Changing a nanobody against the exodeoxyribonuclease 7 small subunit

The target is the exodeoxyribonuclease 7 small subunit from Acidobacteriota, possibly one domain of it: MPTFEENLKALETVVEQLERGDLPLEDSVKLFEQGMALSAACKQDLEAAEGKLQVLMKQQNGKMEAKDLNLE

The starting nanobody, numbered sequentially along its chain, is: QVQLVESGGGLVQAGGSLRLSCAASESTRNFYAMGWFRQAPGPEREFVATIYLIVGITYYRNSVKGRFTISRDNAKNTVYLQMNNMKPEDTAVYYCAAFRSPIPYDPNAPAYWGQGTQVTVSS

The predicted pose of the binder on its target:
Amino acid sequence: MPTFEENLKALETVVEQLERGDLPLEDSVKLFEQGMALSAACKQDLEAAEGKLQVLMKQQNGKMEAKDLNLE
Amino acid sequence: QVQLVESGGGLVQAGGSLRLSCAASESTRNFYAMGWFRQAPGPEREFVATIYLIVGITYYRNSVKGRFTISRDNAKNTVYLQMNNMKPEDTAVYYCAAFRSPIPYDPNAPAYWGQGTQVTVSS
């Protein structure tokens, strides 16, 4: 549901709040855990984008390789 | 035993507004987030909106962005959903949800659900 950009902005907000250091310990722990979950979601989105790029690159290599072999 | 009590549902004409409330039976500080899901006839329960309770970060389903606003009042252990410019496709049972995990949009993630409140939008 949330986009990569939404999660990244939320993560930035979490980090800024943690850097202030003005929360009770219990709230800071919850906020840190939320930050870790946001970071994991952002990482998952980047890995999915990288995988999609690798698939596209393999498709281009396959076309070029097959064409080279068939041409002559 | 955590209970979530929704109120504010009802019948509204298209273009109208409703405000839902969800009161929690314990401190909202015990949860990572609270939010709203809805279930129309046929399809599965779908995400509507959530709010992180400590920092107030909000997420919305795309079809309700700009029309719905989620807010919180931690002193009253309550979250609200202001629904403006309502459409017939918003007709559903709306459920309040509370999260004990930091993933606030997966319909399988909530630890607690309310009983639901019917919202009907007539054309």
């Amino acid at each position: 549901m949330p986009t990569f950009e939404e999660n990244l902005k939320a993560l930035e907000t979490v980090v800024e709040q943690l850097e202030r250091g003005d929360l009770p310990l219990e709230d800071s722990v919850k906020l840190f855990e939320q930050g870790m979950a946001l970071s994991a979601a952002c990482k998952q989105d980047l890995e999915a984008a990288e995988g999609k790029l690798q698939v596209l690159m393999k498709q281009q290599n396959g076309k070029m390789e097959a064409k080279d072999l068939n041409l002559e | 035993q955590v209970q979530l009590v929704e109120s504010g549902g009802g019948l509204v004409q298209a273009g109208g507004s409703l405000r839902l409330s969800c009161a929690a039976s314990e401190s909202t500080r015990n949860f990572y987030a609270m939010g709203w899901f809805r279930q129309a006839p046929g399809p599965e329960r779908e995400f509507v909106a959530t709010i992180y309770l400590i920092v107030g970060i909000t997420y919305y389903r795309n079809s309700v962005k700009g029309r719905f606003t989620i807010s919180r009042d931690n002193a009253k252990n309550t979250v609200y959903l202001q629904m403006n410019n309502m459409k017939p496709e918003d007709t559903a049972v709306y459920y309040c949800a509370a999260f004990r995990s930091p993933i606030p949009y997966d319909p399988n993630a909530p630890a607690y659900w309310g009983q639901g409140t019917q919202v009907t939008v007539s054309s």

Every structure and effect on binding here is a computed prediction, not a measurement.

Trial 1. Y52K+I54Q: probably a much worse binder, the prediction says. In the starting design, our first template, the binder's CDR2 rests Tyr52 against target Gln34 and Leu38, and Ile54 against target Asp27 and Lys30. The variant has no reliable pose, so its contacts cannot be read. Replacing a ring and a hydrophobic branch with flexible polar chains may remove needed packing, but neither change can be blamed individually here.

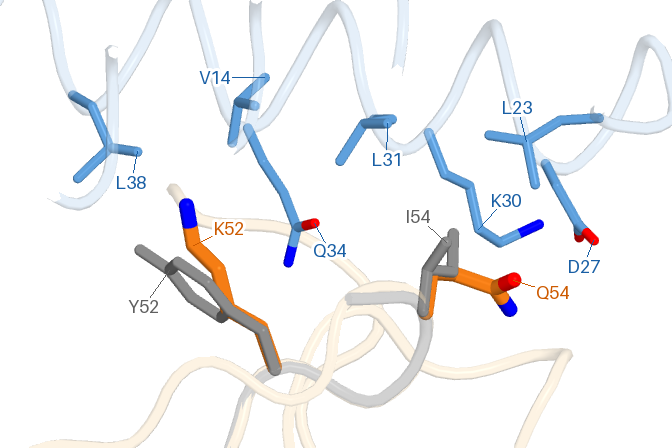
Y52K+I54Q laid onto the template's pose near target Asp27, Lys30, Gln34 and Leu38, with old side chains gray, new ones orange and target residues blue. These views use one predicted model apiece and draw its polar contacts as dashes; some don't hold up in repeat predictions, and the text doesn't count them.

Trial 2. V55S is expected to improve binding. Val55, in CDR2, packs against target Gln17 and Leu31. Serine instead makes a backbone hydrogen bond with Gln17 and a hydrogen bond to Gln34, suggesting that a small polar group suits these glutamines. The gain comes even though binder Tyr32 loses its contact with Gln34 and binder Tyr52 loses Leu38. This variant becomes the template.

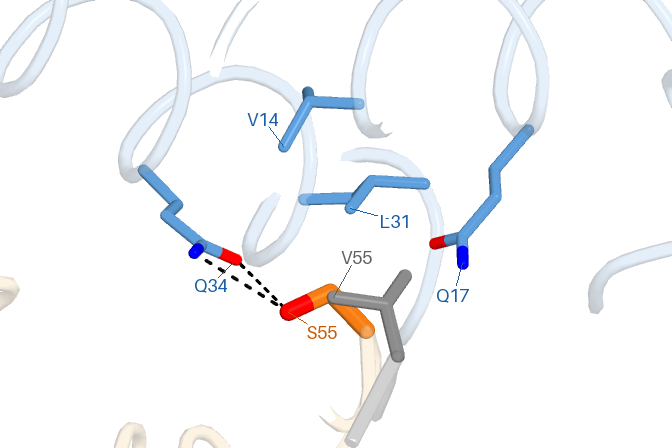
V55S with target Gln17, Leu31 and Gln34.

Trial 3. Y32K+I54Y is predicted to be strongly unfavorable against the target. The template's Tyr32, in CDR1, lies against target Lys30 and Glu33 and hydrogen-bonds to Glu33, while Ile54 covers Asp27 and Lys30. No dependable pose emerges for the variant. A lysine might be repelled by Lys30, or a tyrosine might be too bulky at 54, but the pair cannot settle this. The template stays.

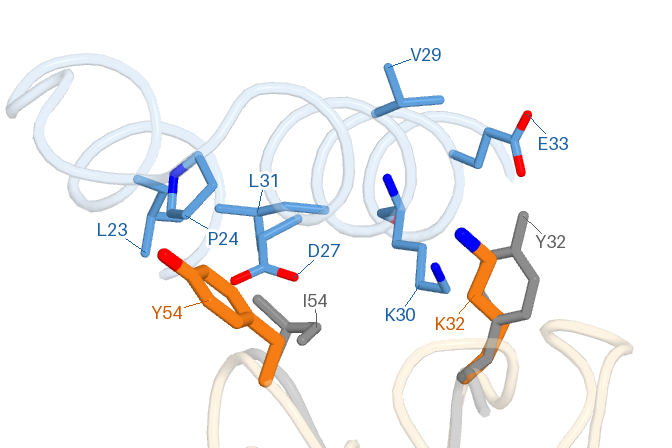
Y32K+I54Y laid onto the template's pose near target Asp27, Lys30 and Glu33.

Trial 4. I54L: probably a worse binder, by prediction. Leucine keeps the packing on target Asp27 but loses Lys30, and a new salt bridge from binder Arg29 to target Glu26 does not compensate. Leucine and isoleucine differ only in where they branch, so shape seems to matter here as well as hydrophobicity. Ile54 is kept.

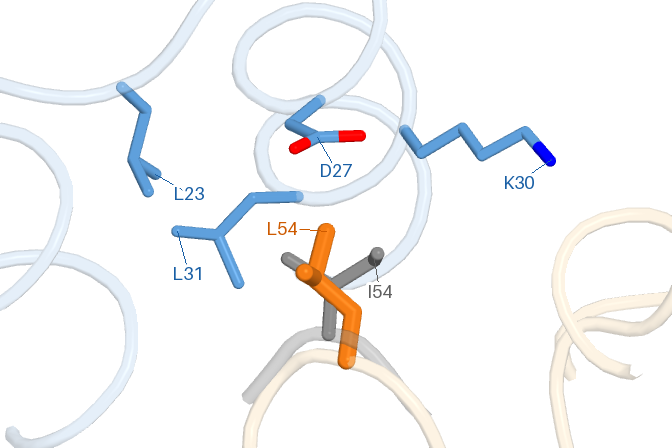
I54L with target Leu23, Asp27, Lys30 and Leu31.

Trial 5. Y105F is expected to leave binding about as it is. Tyr105, in CDR3, sits against Met1 and Pro2 at the target's N-terminus, whereas phenylalanine touches only Pro2. The hydroxyl and the Met1 contact therefore appear dispensable. With nothing gained, the template keeps tyrosine.

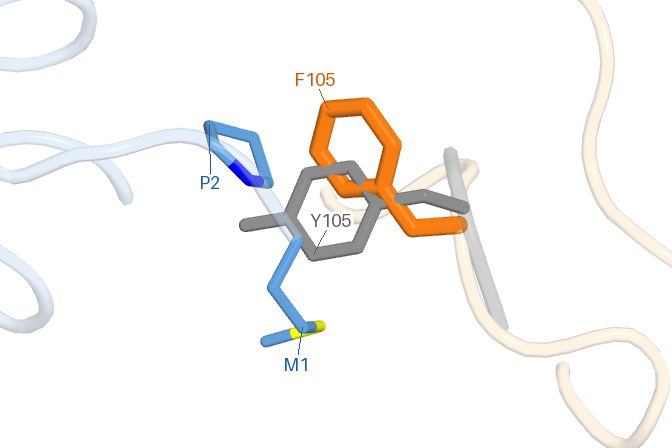
Y105F with target Met1 and Pro2.

Trial 6. R29Y+Y105F is predicted to be unfavorable. Arg29, in CDR1, forms a salt bridge with target Asp27, while the uncharged tyrosine only grazes Asp27 and Lys30. Phe105 again touches just Pro2. Since Y105F alone is neutral, R29Y is the likelier cause, perhaps because its ring supplies no useful contact in place of the old one. Neither change is kept.

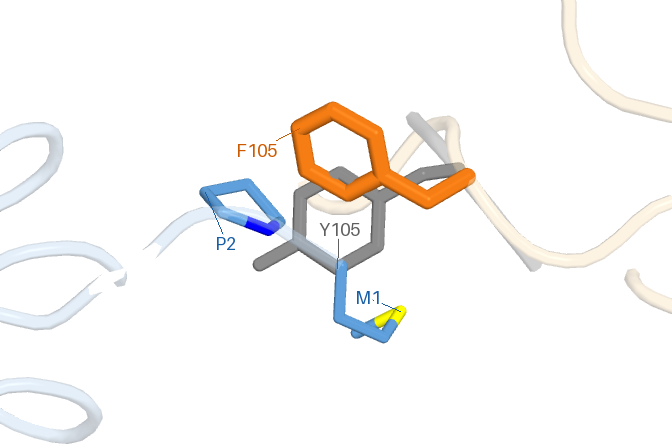
Y105F with target Met1 and Pro2.

Trial 7. I54Q: predicted to be a much worse binder. Without Ile54 against target Asp27 and Lys30, the complex has no trustworthy pose. Charged residues also have nonpolar carbons, and isoleucine plausibly covers these better than a polar amide can. This change alone could account for the result of trial 1, which leaves Y52K unjudged. The template stays.

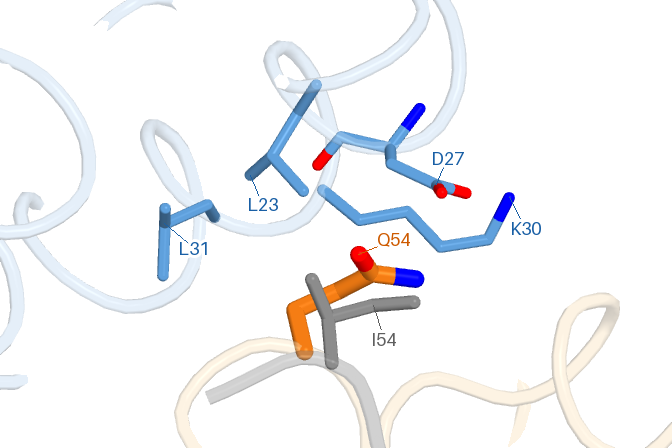
I54Q laid onto the template's pose near target Leu23, Asp27, Lys30 and Leu31.

Trial 8. R29G is expected to have little effect on binding. The salt bridge to target Asp27 disappears, and Gly29 makes a backbone hydrogen bond with target Lys30. The bridge is apparently replaceable, so its loss alone probably does not explain trial 6, where no such bond forms. Arg29 remains in the template.

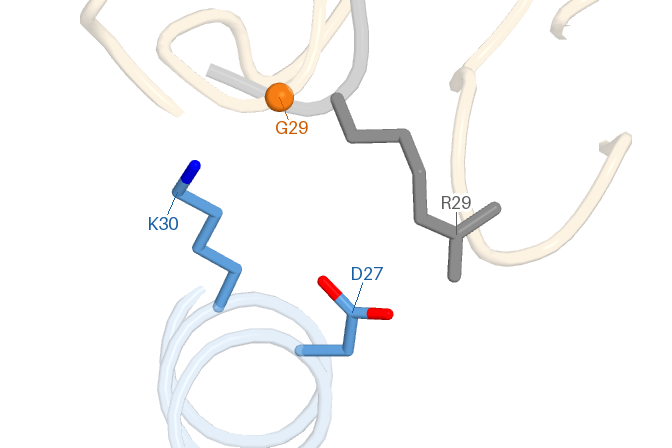
R29G with target Asp27 and Lys30.

Trial 9. Y32D+Y52L is modelled as unfavorable. Asp32 gives up tyrosine's packing and its hydrogen bond to target Glu33, and puts a negative charge near that glutamate, though it gains a backbone hydrogen bond with Gln34. Leu52 still packs on Gln34. Elsewhere, binder Arg29 and Asn30 gain backbone hydrogen bonds with target Lys30, while binder Ser55 and Tyr59 lose their bonds to Gln34 and Asn7, respectively. Charge repulsion is a plausible cause, but the smaller residue at 52 may contribute. Both changes are dropped.

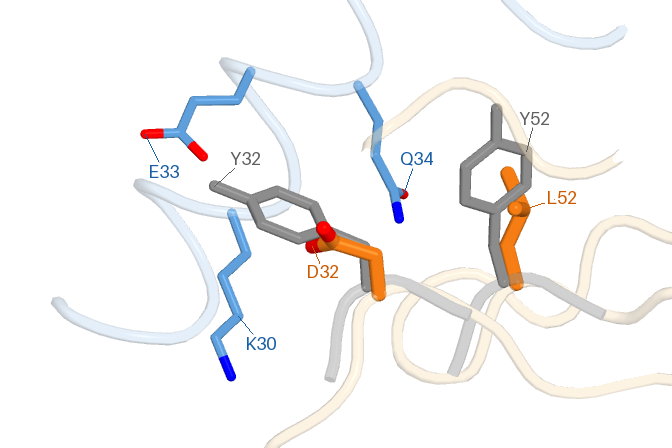
Y32D+Y52L with target Lys30, Glu33 and Gln34.

Trial 10. R29P+Y59S: probably a neutral change, as computed. Like glycine, Pro29 trades the salt bridge for a backbone hydrogen bond with target Lys30. In CDR2, Tyr59 packs on target Pro2 and hydrogen-bonds to Asn7, whereas serine scarcely reaches Pro2. Either these losses matter little in this template or the two changes offset each other. The template stays.

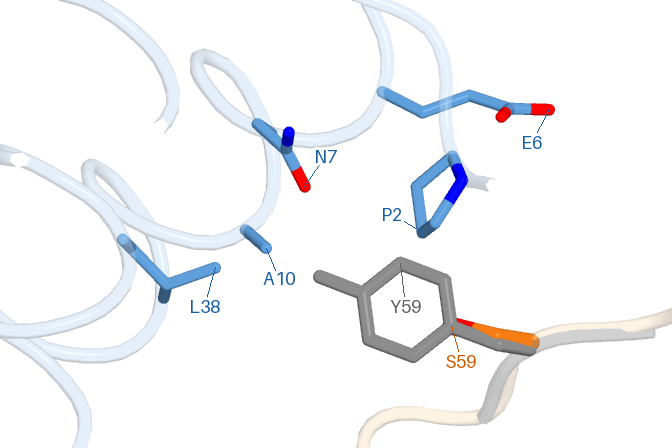
Y59S with target Pro2, Glu6, Asn7, Ala10 and Leu38.

Trial 11. Y52W is expected to strengthen binding. Both residues pack on target Gln34, so no new partner explains the gain. Tryptophan's broader ring may cover the glutamine more fully. This variant becomes the template.

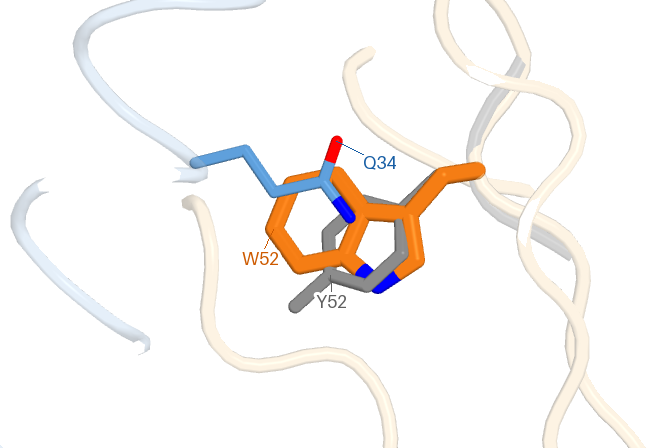
Y52W with target Gln34.

Trial 12. S55G+I103Y is predicted to be strongly unfavorable. Gly55 keeps the backbone hydrogen bond with target Gln17 but, lacking a hydroxyl, loses the bond to Gln34. In CDR3, Ile103 has no steady target contact, while tyrosine reaches Ala37. The lost bond, a looser CDR2 or the added bulk could each be responsible. Neither change is kept.

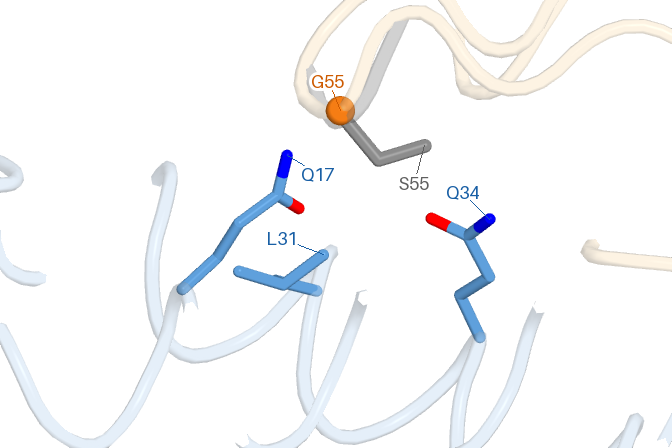
S55G with target Gln17, Leu31 and Gln34.

Trial 13. I103N+P110A: probably a better binder, according to the prediction. Neither CDR3 position touches the target steadily before or after, so contacts do not explain the result. An effect on the loop's shape or flexibility is possible, and neither change can be credited alone. Both enter the template.

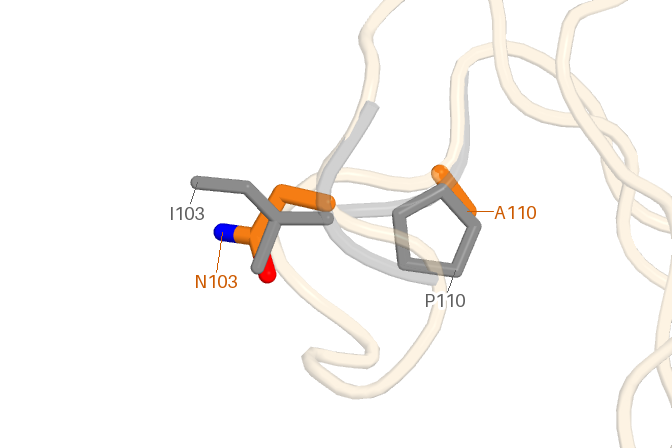
I103N+P110A, with no target residue close enough to be drawn.

Trial 14. F31G+W52Y is expected to weaken binding greatly. CDR1 position 31 only brushes target Lys30 as either residue, and Tyr52 packs on Gln34 as tryptophan does. Binder Tyr59 loses its hold on target Met1 and Glu6 and bonds to Asn7 instead, while binder Asn30 gains a backbone hydrogen bond with Lys30. Undoing trial 11 probably costs something, and glycine may also loosen CDR1. The template stays.

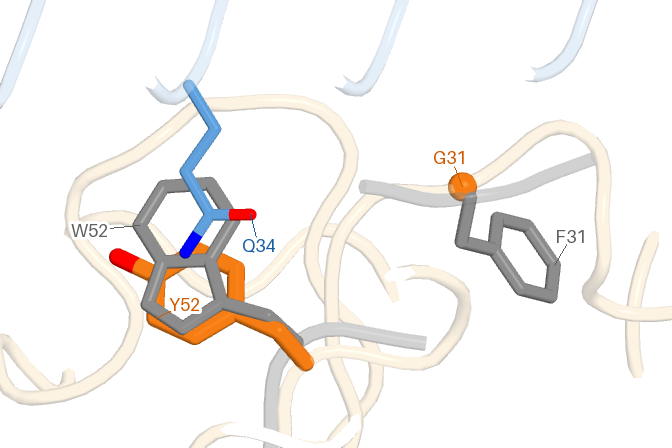
F31G+W52Y with target Gln34.

Trial 15. R29S+W52L is computed to be strongly unfavorable. The changes remove Arg29's salt bridge with target Asp27 and the ring that rests on Gln34, and no reliable pose remains. Because position 29 tolerates glycine in an earlier template, losing tryptophan is the stronger suspect, though this is unproven. Both changes are dropped.

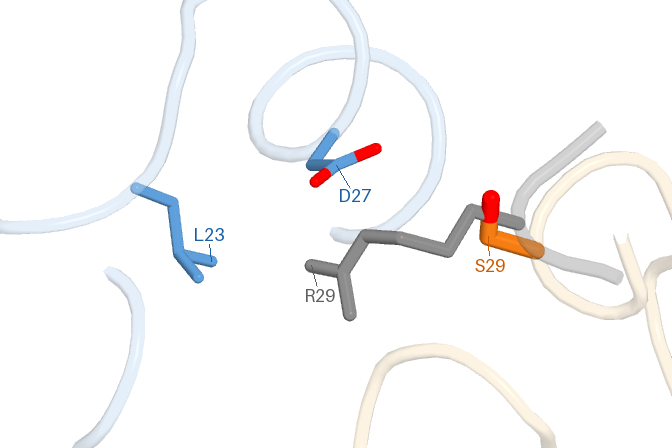
R29S with target Leu23 and Asp27.

Trial 16. Y59L: predicted to be a much worse binder. In this template, Tyr59 packs on target Met1, Pro2 and Glu6 and hydrogen-bonds to the backbone of Met1. Leucine, shorter and without a hydroxyl, keeps only Pro2. Serine's tolerance in trial 10 comes with another change and an earlier template, where Tyr59 sits differently, so the tyrosine may have grown in importance since. It is kept.

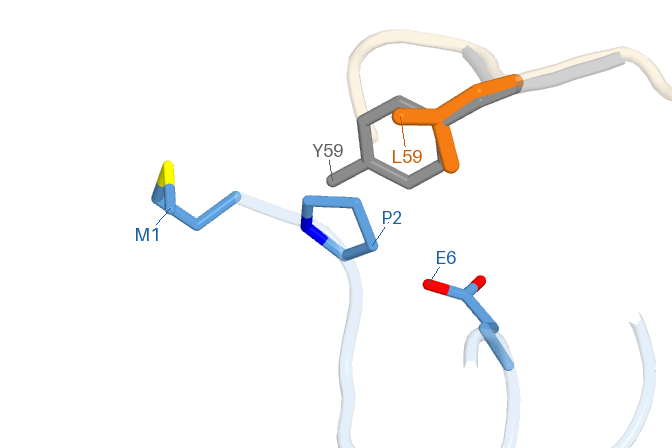
Y59L with target Met1, Pro2 and Glu6.

The best design is the template from trial 13, carrying Y52W+V55S+I103N+P110A. It is predicted to bind far better than the starting nanobody, with moderate confidence in the modelled interface.

Its sequence is: QVQLVESGGGLVQAGGSLRLSCAASESTRNFYAMGWFRQAPGPEREFVATIWLISGITYYRNSVKGRFTISRDNAKNTVYLQMNNMKPEDTAVYYCAAFRSPNPYDPNAAAYWGQGTQVTVSS

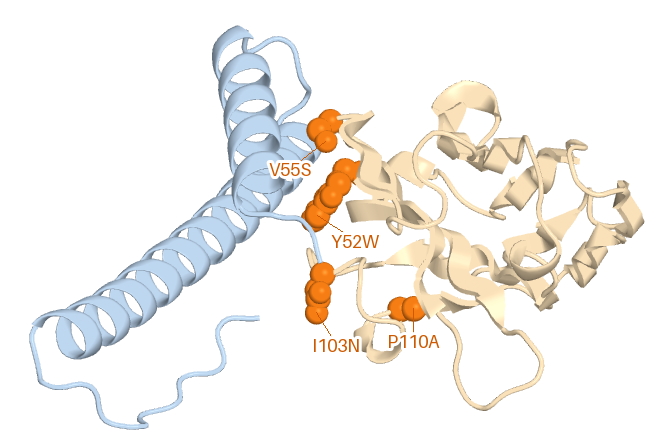
The whole final complex, with the target pale blue, the binder pale orange and side chains that differ from the start as orange spheres.

Against this target, the predictions favor a CDR2 with tryptophan at 52 over target Gln34, isoleucine at 54 against Asp27 and Lys30, a small hydrogen-bonding serine at 55 between Gln17 and Gln34, and tyrosine at 59 reaching the N-terminus. They also favor Asn103 and Ala110 as a pair in CDR3. Binder Tyr32 on target Lys30 and Glu33 seems worth keeping, although it is never changed alone. Binder Ile57, Lys65 and Pro102 contact target Ala10 and Thr13, Glu6, and Ala37, respectively, but remain untested. There is more freedom at binder position 105, where either tyrosine or phenylalanine serves, and at 29, where arginine or glycine does, and probably proline. The predictions argue against glutamine or leucine at 54 and leucine at 59. Less certainly, they discourage a charge at 32, tyrosine at 29 and a nonaromatic residue at 52.